Editing a Nanobody Against a LysR Family Regulator

An arginine, long and positively charged, stood out among the valines, glutamates and short loop residues at this site on a LysR family transcriptional regulator from Gammaproteobacteria. The binder was a 125-residue nanobody, numbered sequentially rather than by an antibody scheme.

Target sequence: MSKLRQMEVFVAVVEAGSFAEAAVQVGMSAVMVGRHIQSLETALNTRLIQRTTRRQSVTGEGRLFYAEAKTALEQIEYAFKRVEASPPTDPAACCA

Starting nanobody: DVQLVESGGGLVQPGGSLRLSCAASGRTFSSLSFGWFRQAPGKAREFVVAINRYGMTLDAVSLEGRFTISRDNAKNTVYLQINSLRPEDTAVYYCASGTTSGIMALRTESGFDYWGQGTLVTVSS

A model of the two together, with the target as the first chain:
């Protein structure tokens, strides 16, 4: 799992408001979403989302990291858009 | 429409605790997200804490974890537990609700469609 993918998964969880909804958005199981978040927390040596059997809360560190991660992901997207030299192939000609 | 009625405000001593209630009606409670905002005299209304329809929560960092939101779907009620009260916590506390699920969007007033009348909390100096 890359740090970039872990960040994308975390941002998706926070923005969707649930692990299950984020799982649909990022195309993986809710278990795998949880593993991505756990790996990110291990790499940062901090808890980003506090979970109990009844509750989930975004921690103070989670809120701070979300702001930084969201900004970073937006800058990556912006970089692609600024240097986009040719659009994707015609969708009608792409794939079946 | 959703109607929200706050209760539980009053006069408290510094260092004390208080629990506010917000009774919700008019739509399926489990489909709603809720937030608490507060407005001190002469100040803009500010975010305190939110809970989305899935039970994920977020609080304002400046409040140092002293404010806890919870929901009781069986009673159609949202609570705000306030601990270690300080004089600067004196404000009118508003319950808000809407259908937005993204927890970061619930930090702003635009994340909510329905508002209660507010309940006054006064912390003596």
């Amino acid at each position: 799992m890359s740090k970039l993918r872990q960040m994308e998964v975390f941002v998706a969880v926070v923005e969707a408001g649930s692990f299950a909804e984020a799982a649909v958005q990022v195309g993986m199981s809710a278990v795998m979403v949880g593993r991505h978040i756990q790996s990110l927390e291990t790499a940062l040596n901090t808890r980003l989302i506090q979970r109990t059997t009844r509750r989930q809360s975004v921690t103070g560190e989670g809120r701070l990291f979300y702001a930084e991660a969201k900004t970073a992901l937006e800058q990556i997207e912006y970089a692609f858009k600024r240097v986009e030299a040719s659009p994707p192939t015609d969708p009608a000609a792409c794939c079946a | 429409d959703v109607q929200l009625v706050e209760s539980g405000g009053g006069l408290v001593q510094p260092g004390g605790s208080l629990r506010l209630s917000c009774a919700a009606s008019g739509r399926t409670f489990s489909s709603l997200s809720f937030g608490w905002f507060r407005q001190a005299p002469g100040k803009a209304r500010e975010f305190v804490v939110a809970i989305n329809r899935y039970g994920m929560t977020l609080d304002a960092v400046s409040l140092e974890g002293r404010f806890t939101i919870s929901r009781d779907n069986a009673k159609n009620t949202v609570y705000l537990q306030i601990n270690s009260l300080r004089p600067e916590d004196t404000a009118v506390y508003y319950c808000a609700s809407g259908t937005t699920s993204g927890i970061m969007a619930l930090r702003t007033e635009s994340g909510f469609d329905y508002w209660g009348q507010g309940t006054l909390v006064t912390v003596s100096s």

The nanobody's CDR2 loop lay along target G17, S18, E21 and the strand containing V58, while CDR3 met target V14 and Y66. Both loops approached the arginine, target R63. All structures and binding changes were computed, and none was confirmed by measurement. Each variant was made from the current lead, initially the starting nanobody, and compared with it. Edits were carried forward only when the lead changed.

(1) L58T replaced a CDR2 leucine that rested against target V58 and R63. The variant was predicted to lower affinity. It could not be placed reliably on the target, perhaps because the small, polar threonine covered less of the valine and the arginine's hydrocarbon stem.

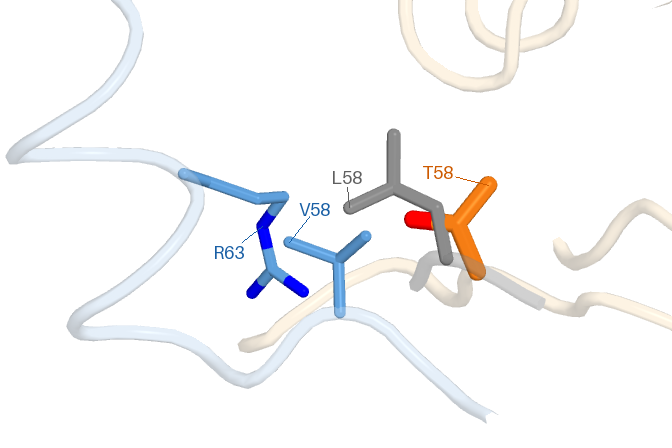
L58T beside target V58 and R63, with the old side chain gray, the new one orange and target residues blue. The close-ups each come from a single predicted structure, whose polar contacts are dashed; a bond that most other predictions lack is treated as absent in the text.

(2) Y54L+T57H changed two CDR2 residues: Y54 lay against target S18 and E21, and T57 hydrogen-bonded, backbone to backbone, with target Q56 and V58. The pair was a predicted setback. Its binding geometry was uncertain, and either removing the ring or disturbing the strand pairing could have been responsible.

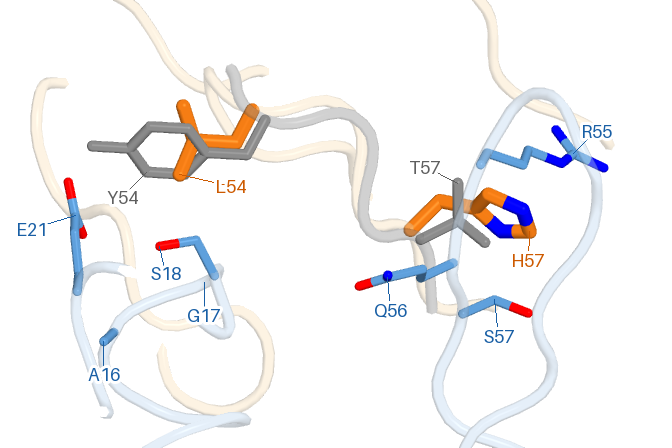
Y54L+T57H near target S18, E21 and Q56.

(3) G102Y enlarged a CDR3 glycine that grazed target V14, E15 and A16. With tyrosine introduced, binding was expected to weaken. No dependable arrangement emerged, suggesting too little room for a ring.

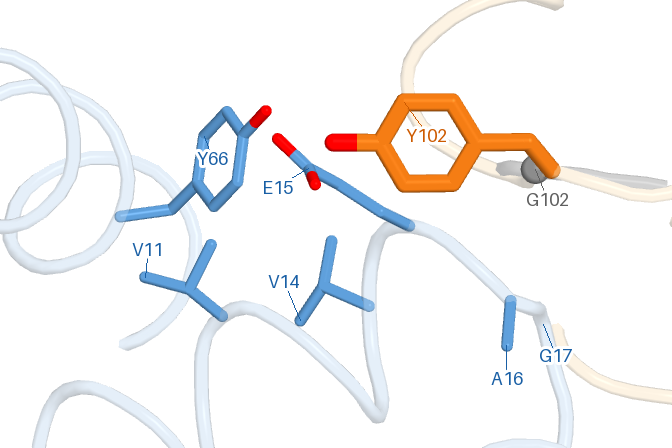
G102Y overlaid on the earlier design's pose, near target V14, E15 and A16.

(4) L58I+M104A altered the leucine beside target V58 and R63 and a CDR3 methionine touching target V14, R63 and Y66. The variant was computed to be affinity-lowering. Its placement was unresolved; alanine may have left that largely nonpolar patch uncovered.

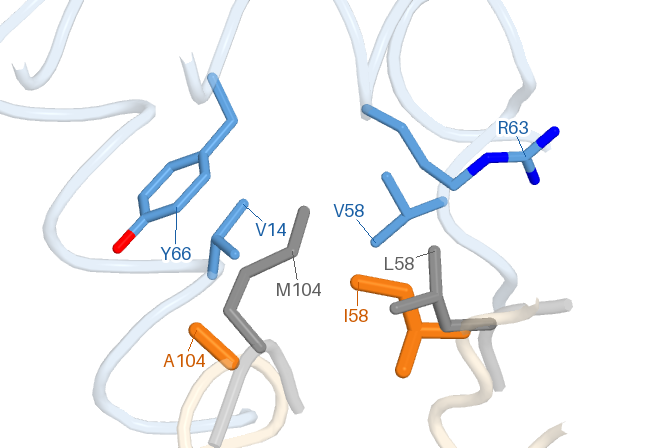
L58I+M104A near target V14, V58, R63 and Y66.

(5) S101N+M104R replaced the same methionine and a CDR3 serine that brushed target E15, A16 and G17. This was a likely setback for modelled binding. The complex was poorly defined. Repulsion between the new arginine and target R63 was plausible, although S101N was not tested separately.

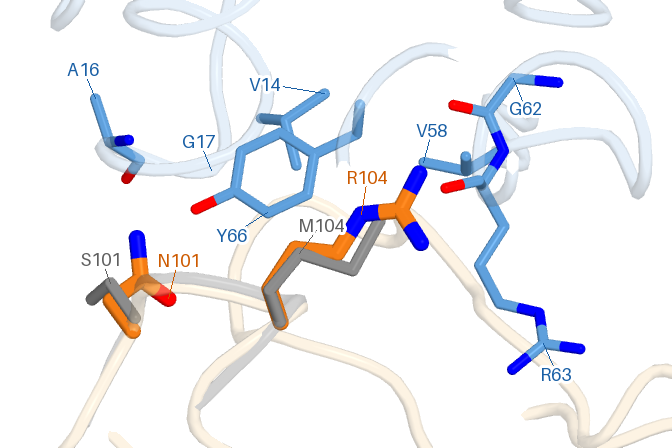
S101N+M104R overlaid on the earlier design's pose, near target A16, G17, R63 and Y66.

(6) L58I+M104P again changed the two binder residues flanking target R63. With both introduced, binding was predicted to stay about the same. I58 kept the leucine's contacts, P104 met target V14, E15 and Y66, and binder I103 reached target V58. Only position 104 differed from variant 4, so proline's ring apparently supplied packing or rigidity that alanine lacked.

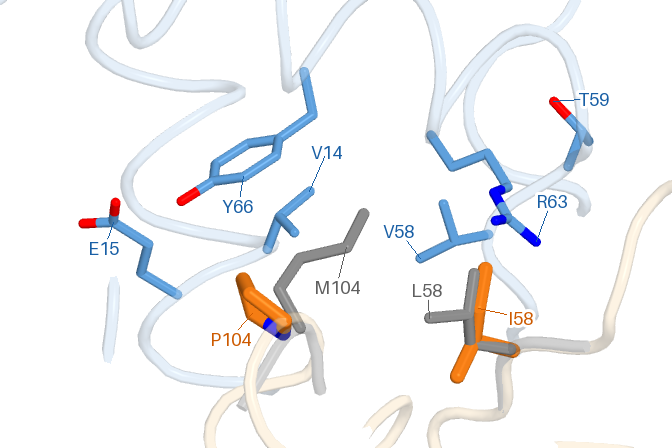
L58I+M104P near target V14, E15, V58, R63 and Y66.

(7) I103E+R107E made two CDR3 residues acidic. I103 had lain against target V14 and hydrogen-bonded to its backbone, while R107 sat near the like-charged target R63. The variant was predicted to reduce affinity, and its position was uncertain. A charge beside the valine may have outweighed any relief of repulsion.

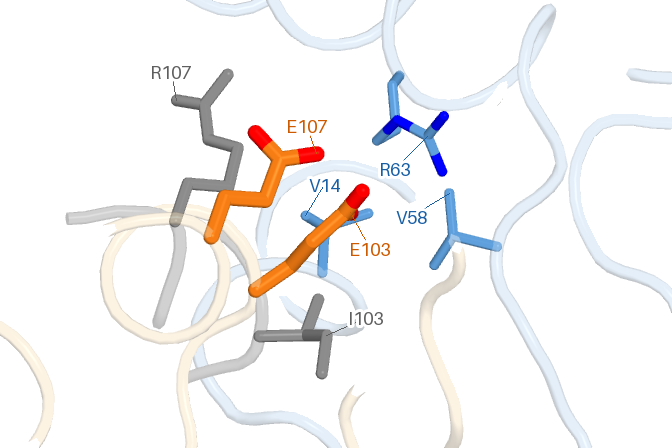
I103E+R107E near target V14, V58 and R63.

(8) N52Y+T57A replaced the CDR2 asparagine hydrogen-bonded to the backbone of target G17, along with the strand-pairing threonine. The calculations indicated a setback, with no trustworthy placement. Tyrosine may have broken the G17 bond, and alanine favors strand geometry less than threonine does, but the effects were not separated.

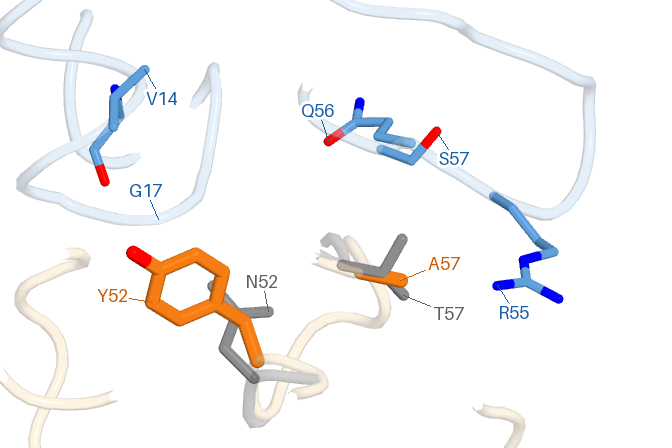
N52Y+T57A overlaid on the earlier design's pose, near target G17 and Q56.

(9) G102F put a phenyl ring on the glycine skirting target V14, E15 and A16. Binding was expected to weaken. As with tyrosine, the complex was ill defined, implicating the ring's bulk rather than the hydroxyl.

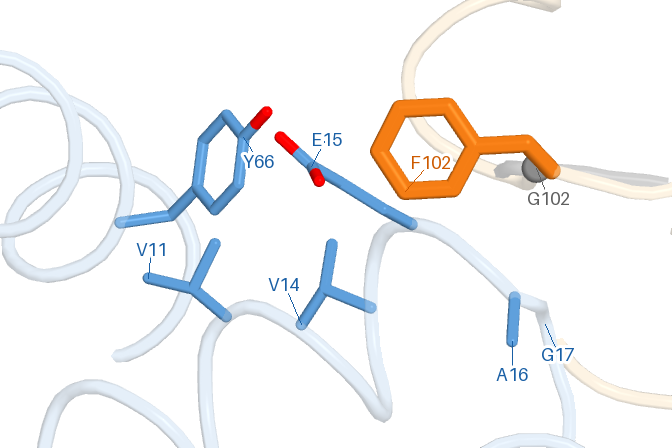
G102F overlaid on the earlier design's pose, near target V14, E15 and A16.

(10) Y54F+G102D removed the hydroxyl from the ring beside target S18 and E21 and made the glycine near target E15 acidic. The variant was predicted to be strongly affinity-enhancing and became the current lead. F54 also touched target G17, D102 leaned against target E15, and binder S101 gained a hydrogen bond to the backbone of target A16. Closer packing may have outweighed the like charges of D102 and E15, though neither edit could be credited alone.

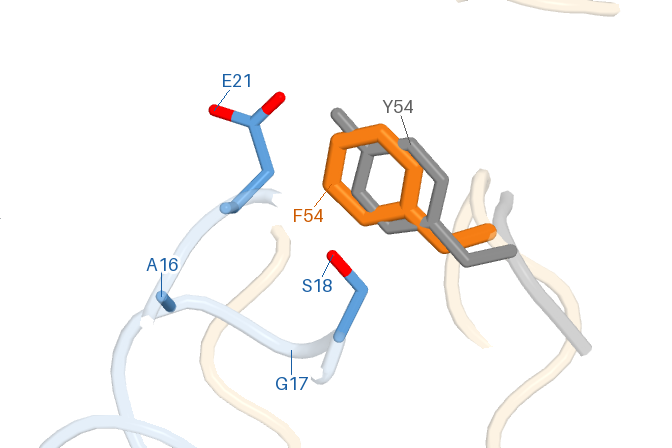
Y54F beside target A16, G17, S18 and E21.

(11) F54Y+D102E restored the hydroxyl to the ring against target G17, S18 and E21 and lengthened the acid touching target E15. The pair was a large predicted setback. Y54 kept those contacts, but E102 only skimmed target E15 and Y66, and binder I103 lost its backbone bond to target V14. The longer acid may have displaced CDR3, although the hydroxyl could also have contributed.

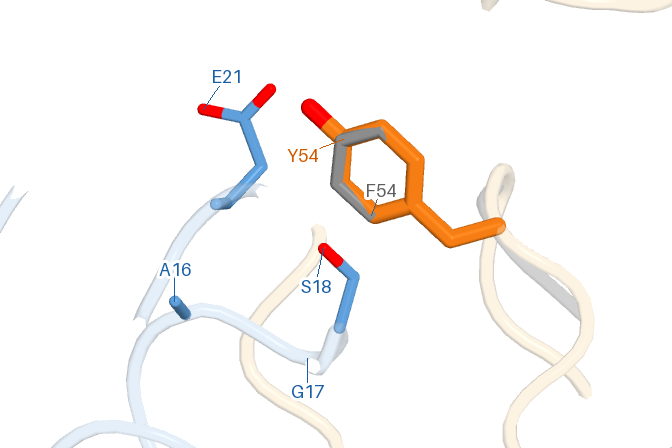
F54Y beside target A16, G17, S18 and E21.

(12) F54E+M104R charged both the position against target G17, S18 and E21 and the one against target V14, R63 and Y66. Binding was expected to weaken sharply. No credible arrangement was found, possibly because each edit exchanged nonpolar packing for a like charge, near target E21 and R63 respectively.

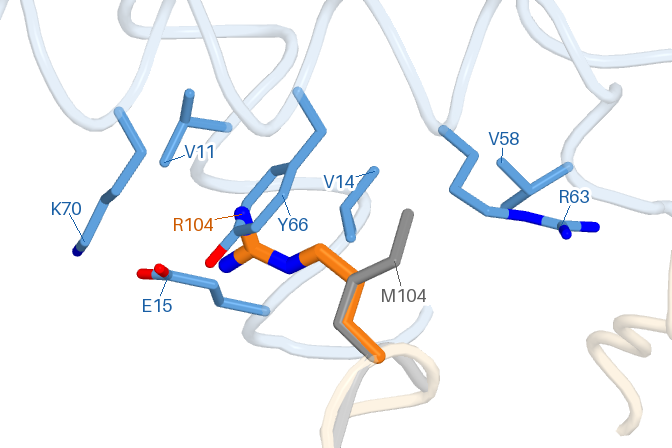
M104R overlaid on the earlier design's pose, near target V14, R63 and Y66.

(13) D102N+R107E neutralized the acid touching target E15 and reversed the charge near target R63. The variant was computed to enhance affinity and became the current lead. N102 stayed against E15 and E107 formed a salt bridge with R63, though binder D59 lost a backbone hydrogen bond to that arginine. Both edits plausibly relieved repulsion, which also suggested that I103E had been the liability in variant 7.

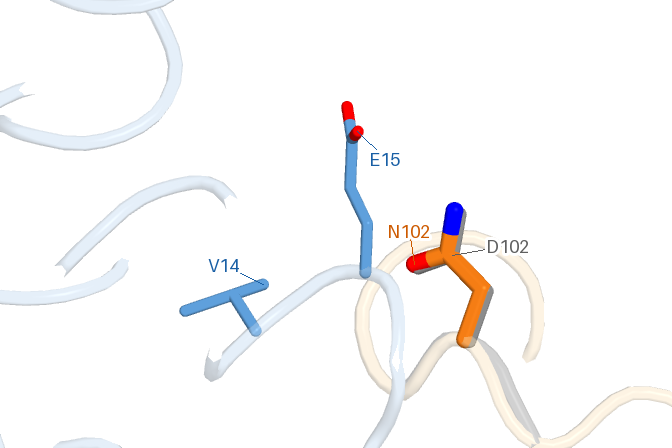
D102N beside target V14 and E15.

(14) L58F enlarged the CDR2 leucine, which by then touched only target V58. It was a predicted improvement and became the current lead. F58 contacted target V58 and R63, and binder M104 also reached V58. The broad ring probably filled the space between valine and arginine more fully than the smaller side chains had.

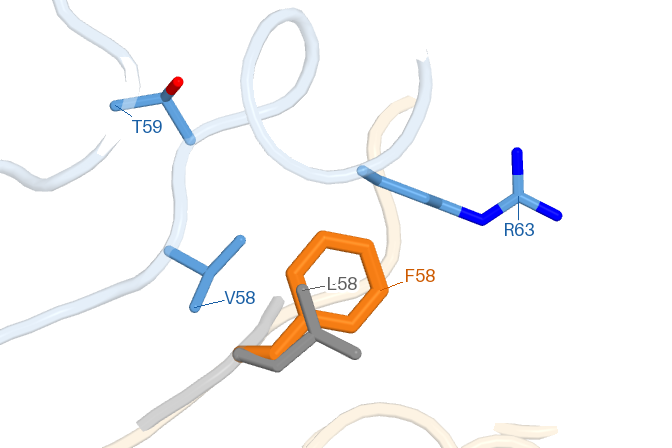
L58F beside target V58, T59 and R63.

(15) S101T added a methyl group to the serine then in light contact with target V14 through G17. Binding was expected to stay about the same. T101 hydrogen-bonded to the backbone of target A16, but this contact did not translate into a clear benefit.

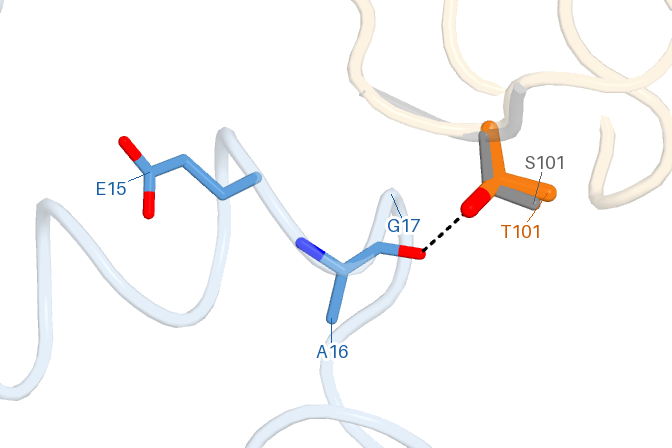
S101T beside target E15, A16 and G17.

(16) M56D+T57N replaced a CDR2 methionine lying across target G17, Q56 and V58, and the adjacent strand-pairing threonine. The variant was predicted to lower affinity greatly and could not be positioned with confidence. Lost nonpolar cover and two residues poorly suited to strands were both possible causes.

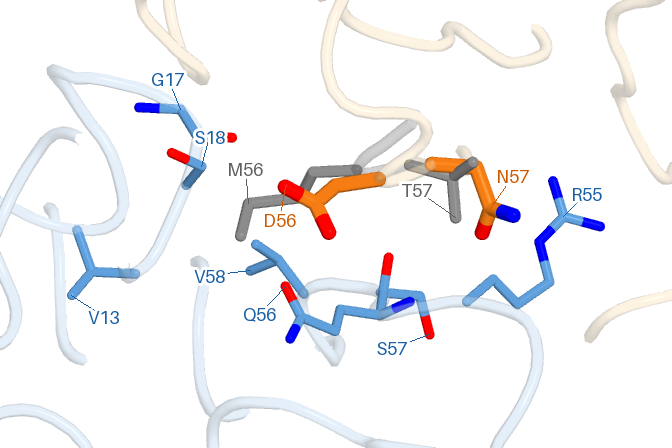
M56D+T57N overlaid on the earlier design's pose, near target G17, Q56 and V58.

(17) I103R placed a positive charge where isoleucine met the side chain and backbone of target V14. It was a major computed setback, leaving the binding mode unclear. Like glutamate before it, arginine presumably suited the nonpolar valine poorly.

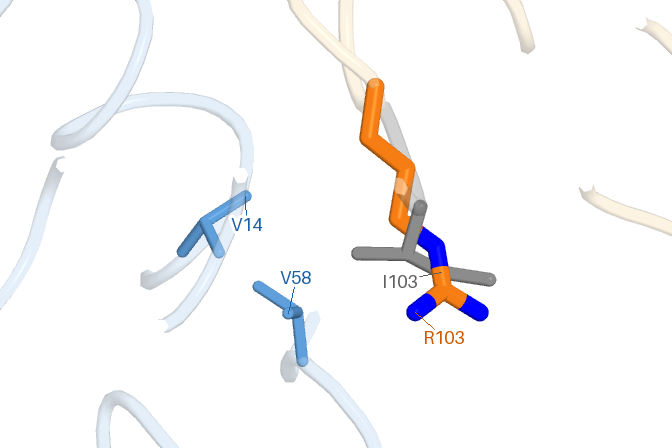
I103R beside target V14 and V58.

(18) I103L moved the branch point of that same side chain against target V14. Binding was predicted to weaken greatly. L103 kept both the packing and the backbone bond; binder M56 gained target V13 and F19, and binder S101 bonded to target A16. However, binder N102 lost its backbone bond to target E15, and binder M104 left target V58. Isoleucine's shape may have held CDR3 in place, but these mixed changes did not fully explain so large a loss.

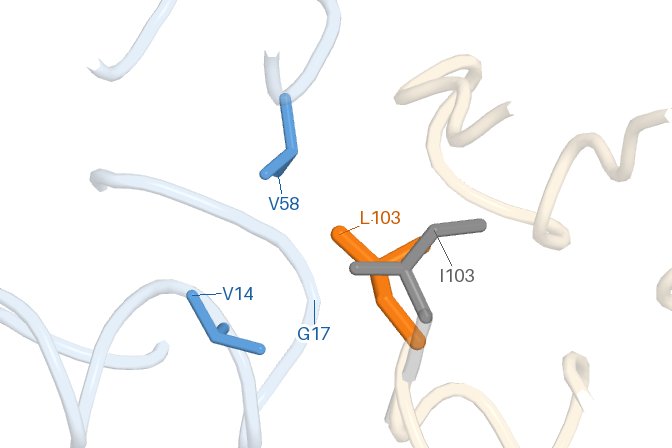
I103L beside target V14, G17 and V58.

(19) F54N+M104V shrank the ring against target G17, S18 and E21 and the methionine spanning target V14, V58, R63 and Y66. The variant was computed to be strongly affinity-lowering. N54 touched S18 and hydrogen-bonded to E21 but left G17, V104 fell short of V58, and binder I103 shifted from target V14 to V58. The new hydrogen bond apparently did not compensate for the pair's reduced packing.

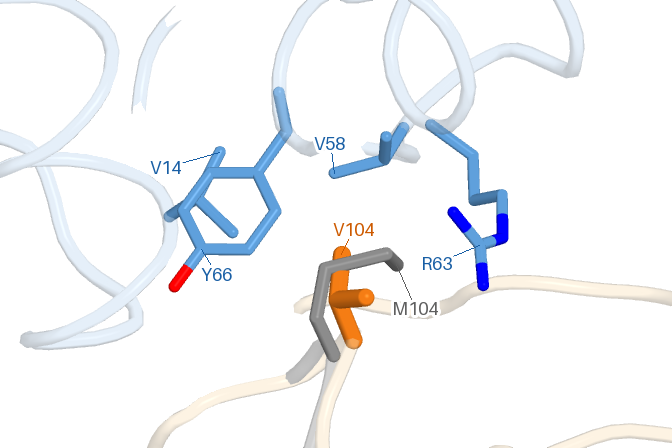
M104V beside target V14, V58, R63 and Y66.

The best design was variant 14, carrying Y54F+L58F+G102N+R107E relative to the start. Its interface was modelled with confidence, and it was predicted to bind far better than the starting nanobody.

Final nanobody: DVQLVESGGGLVQPGGSLRLSCAASGRTFSSLSFGWFRQAPGKAREFVVAINRFGMTFDAVSLEGRFTISRDNAKNTVYLQINSLRPEDTAVYYCASGTTSNIMALETESGFDYWGQGTLVTVSS

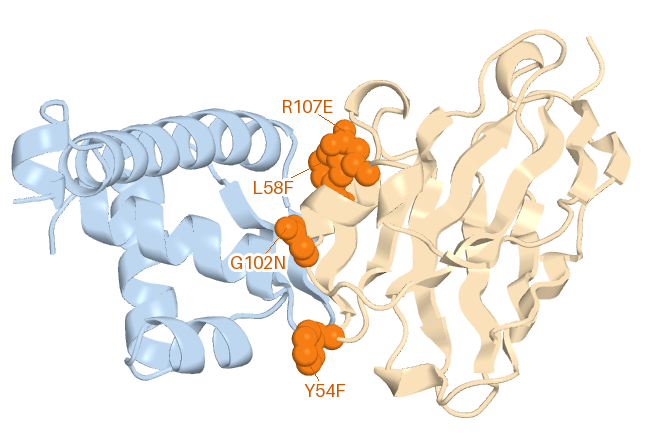
The final complex, with the target pale blue, the binder pale orange and side chains that differ from the start shown as orange spheres.

The predictions favored a binder that covered the target's nonpolar surface while hydrogen-bonding to its exposed backbone. In CDR2, this meant phenylalanine at 54 against target G17, S18 and E21, phenylalanine at 58 against target V58 and R63, and retention of M56 and the hydrogen-bonding N52 and T57. In CDR3, it meant a compact, neutral asparagine at 102 beside target E15, isoleucine specifically at 103 against target V14, methionine at 104 reaching target Y66, and glutamate at 107 paired with target R63. Threonine at 101 was tolerated, as was proline at 104 alongside I58 in the starting design.

The predictions disfavored rings at 102, threonine at 58, and arginine or even leucine at 103. Paired edits also argued, less directly, against charges at 54, 56, 103 or 104, alanine or valine at 104, and changes to N52 or T57.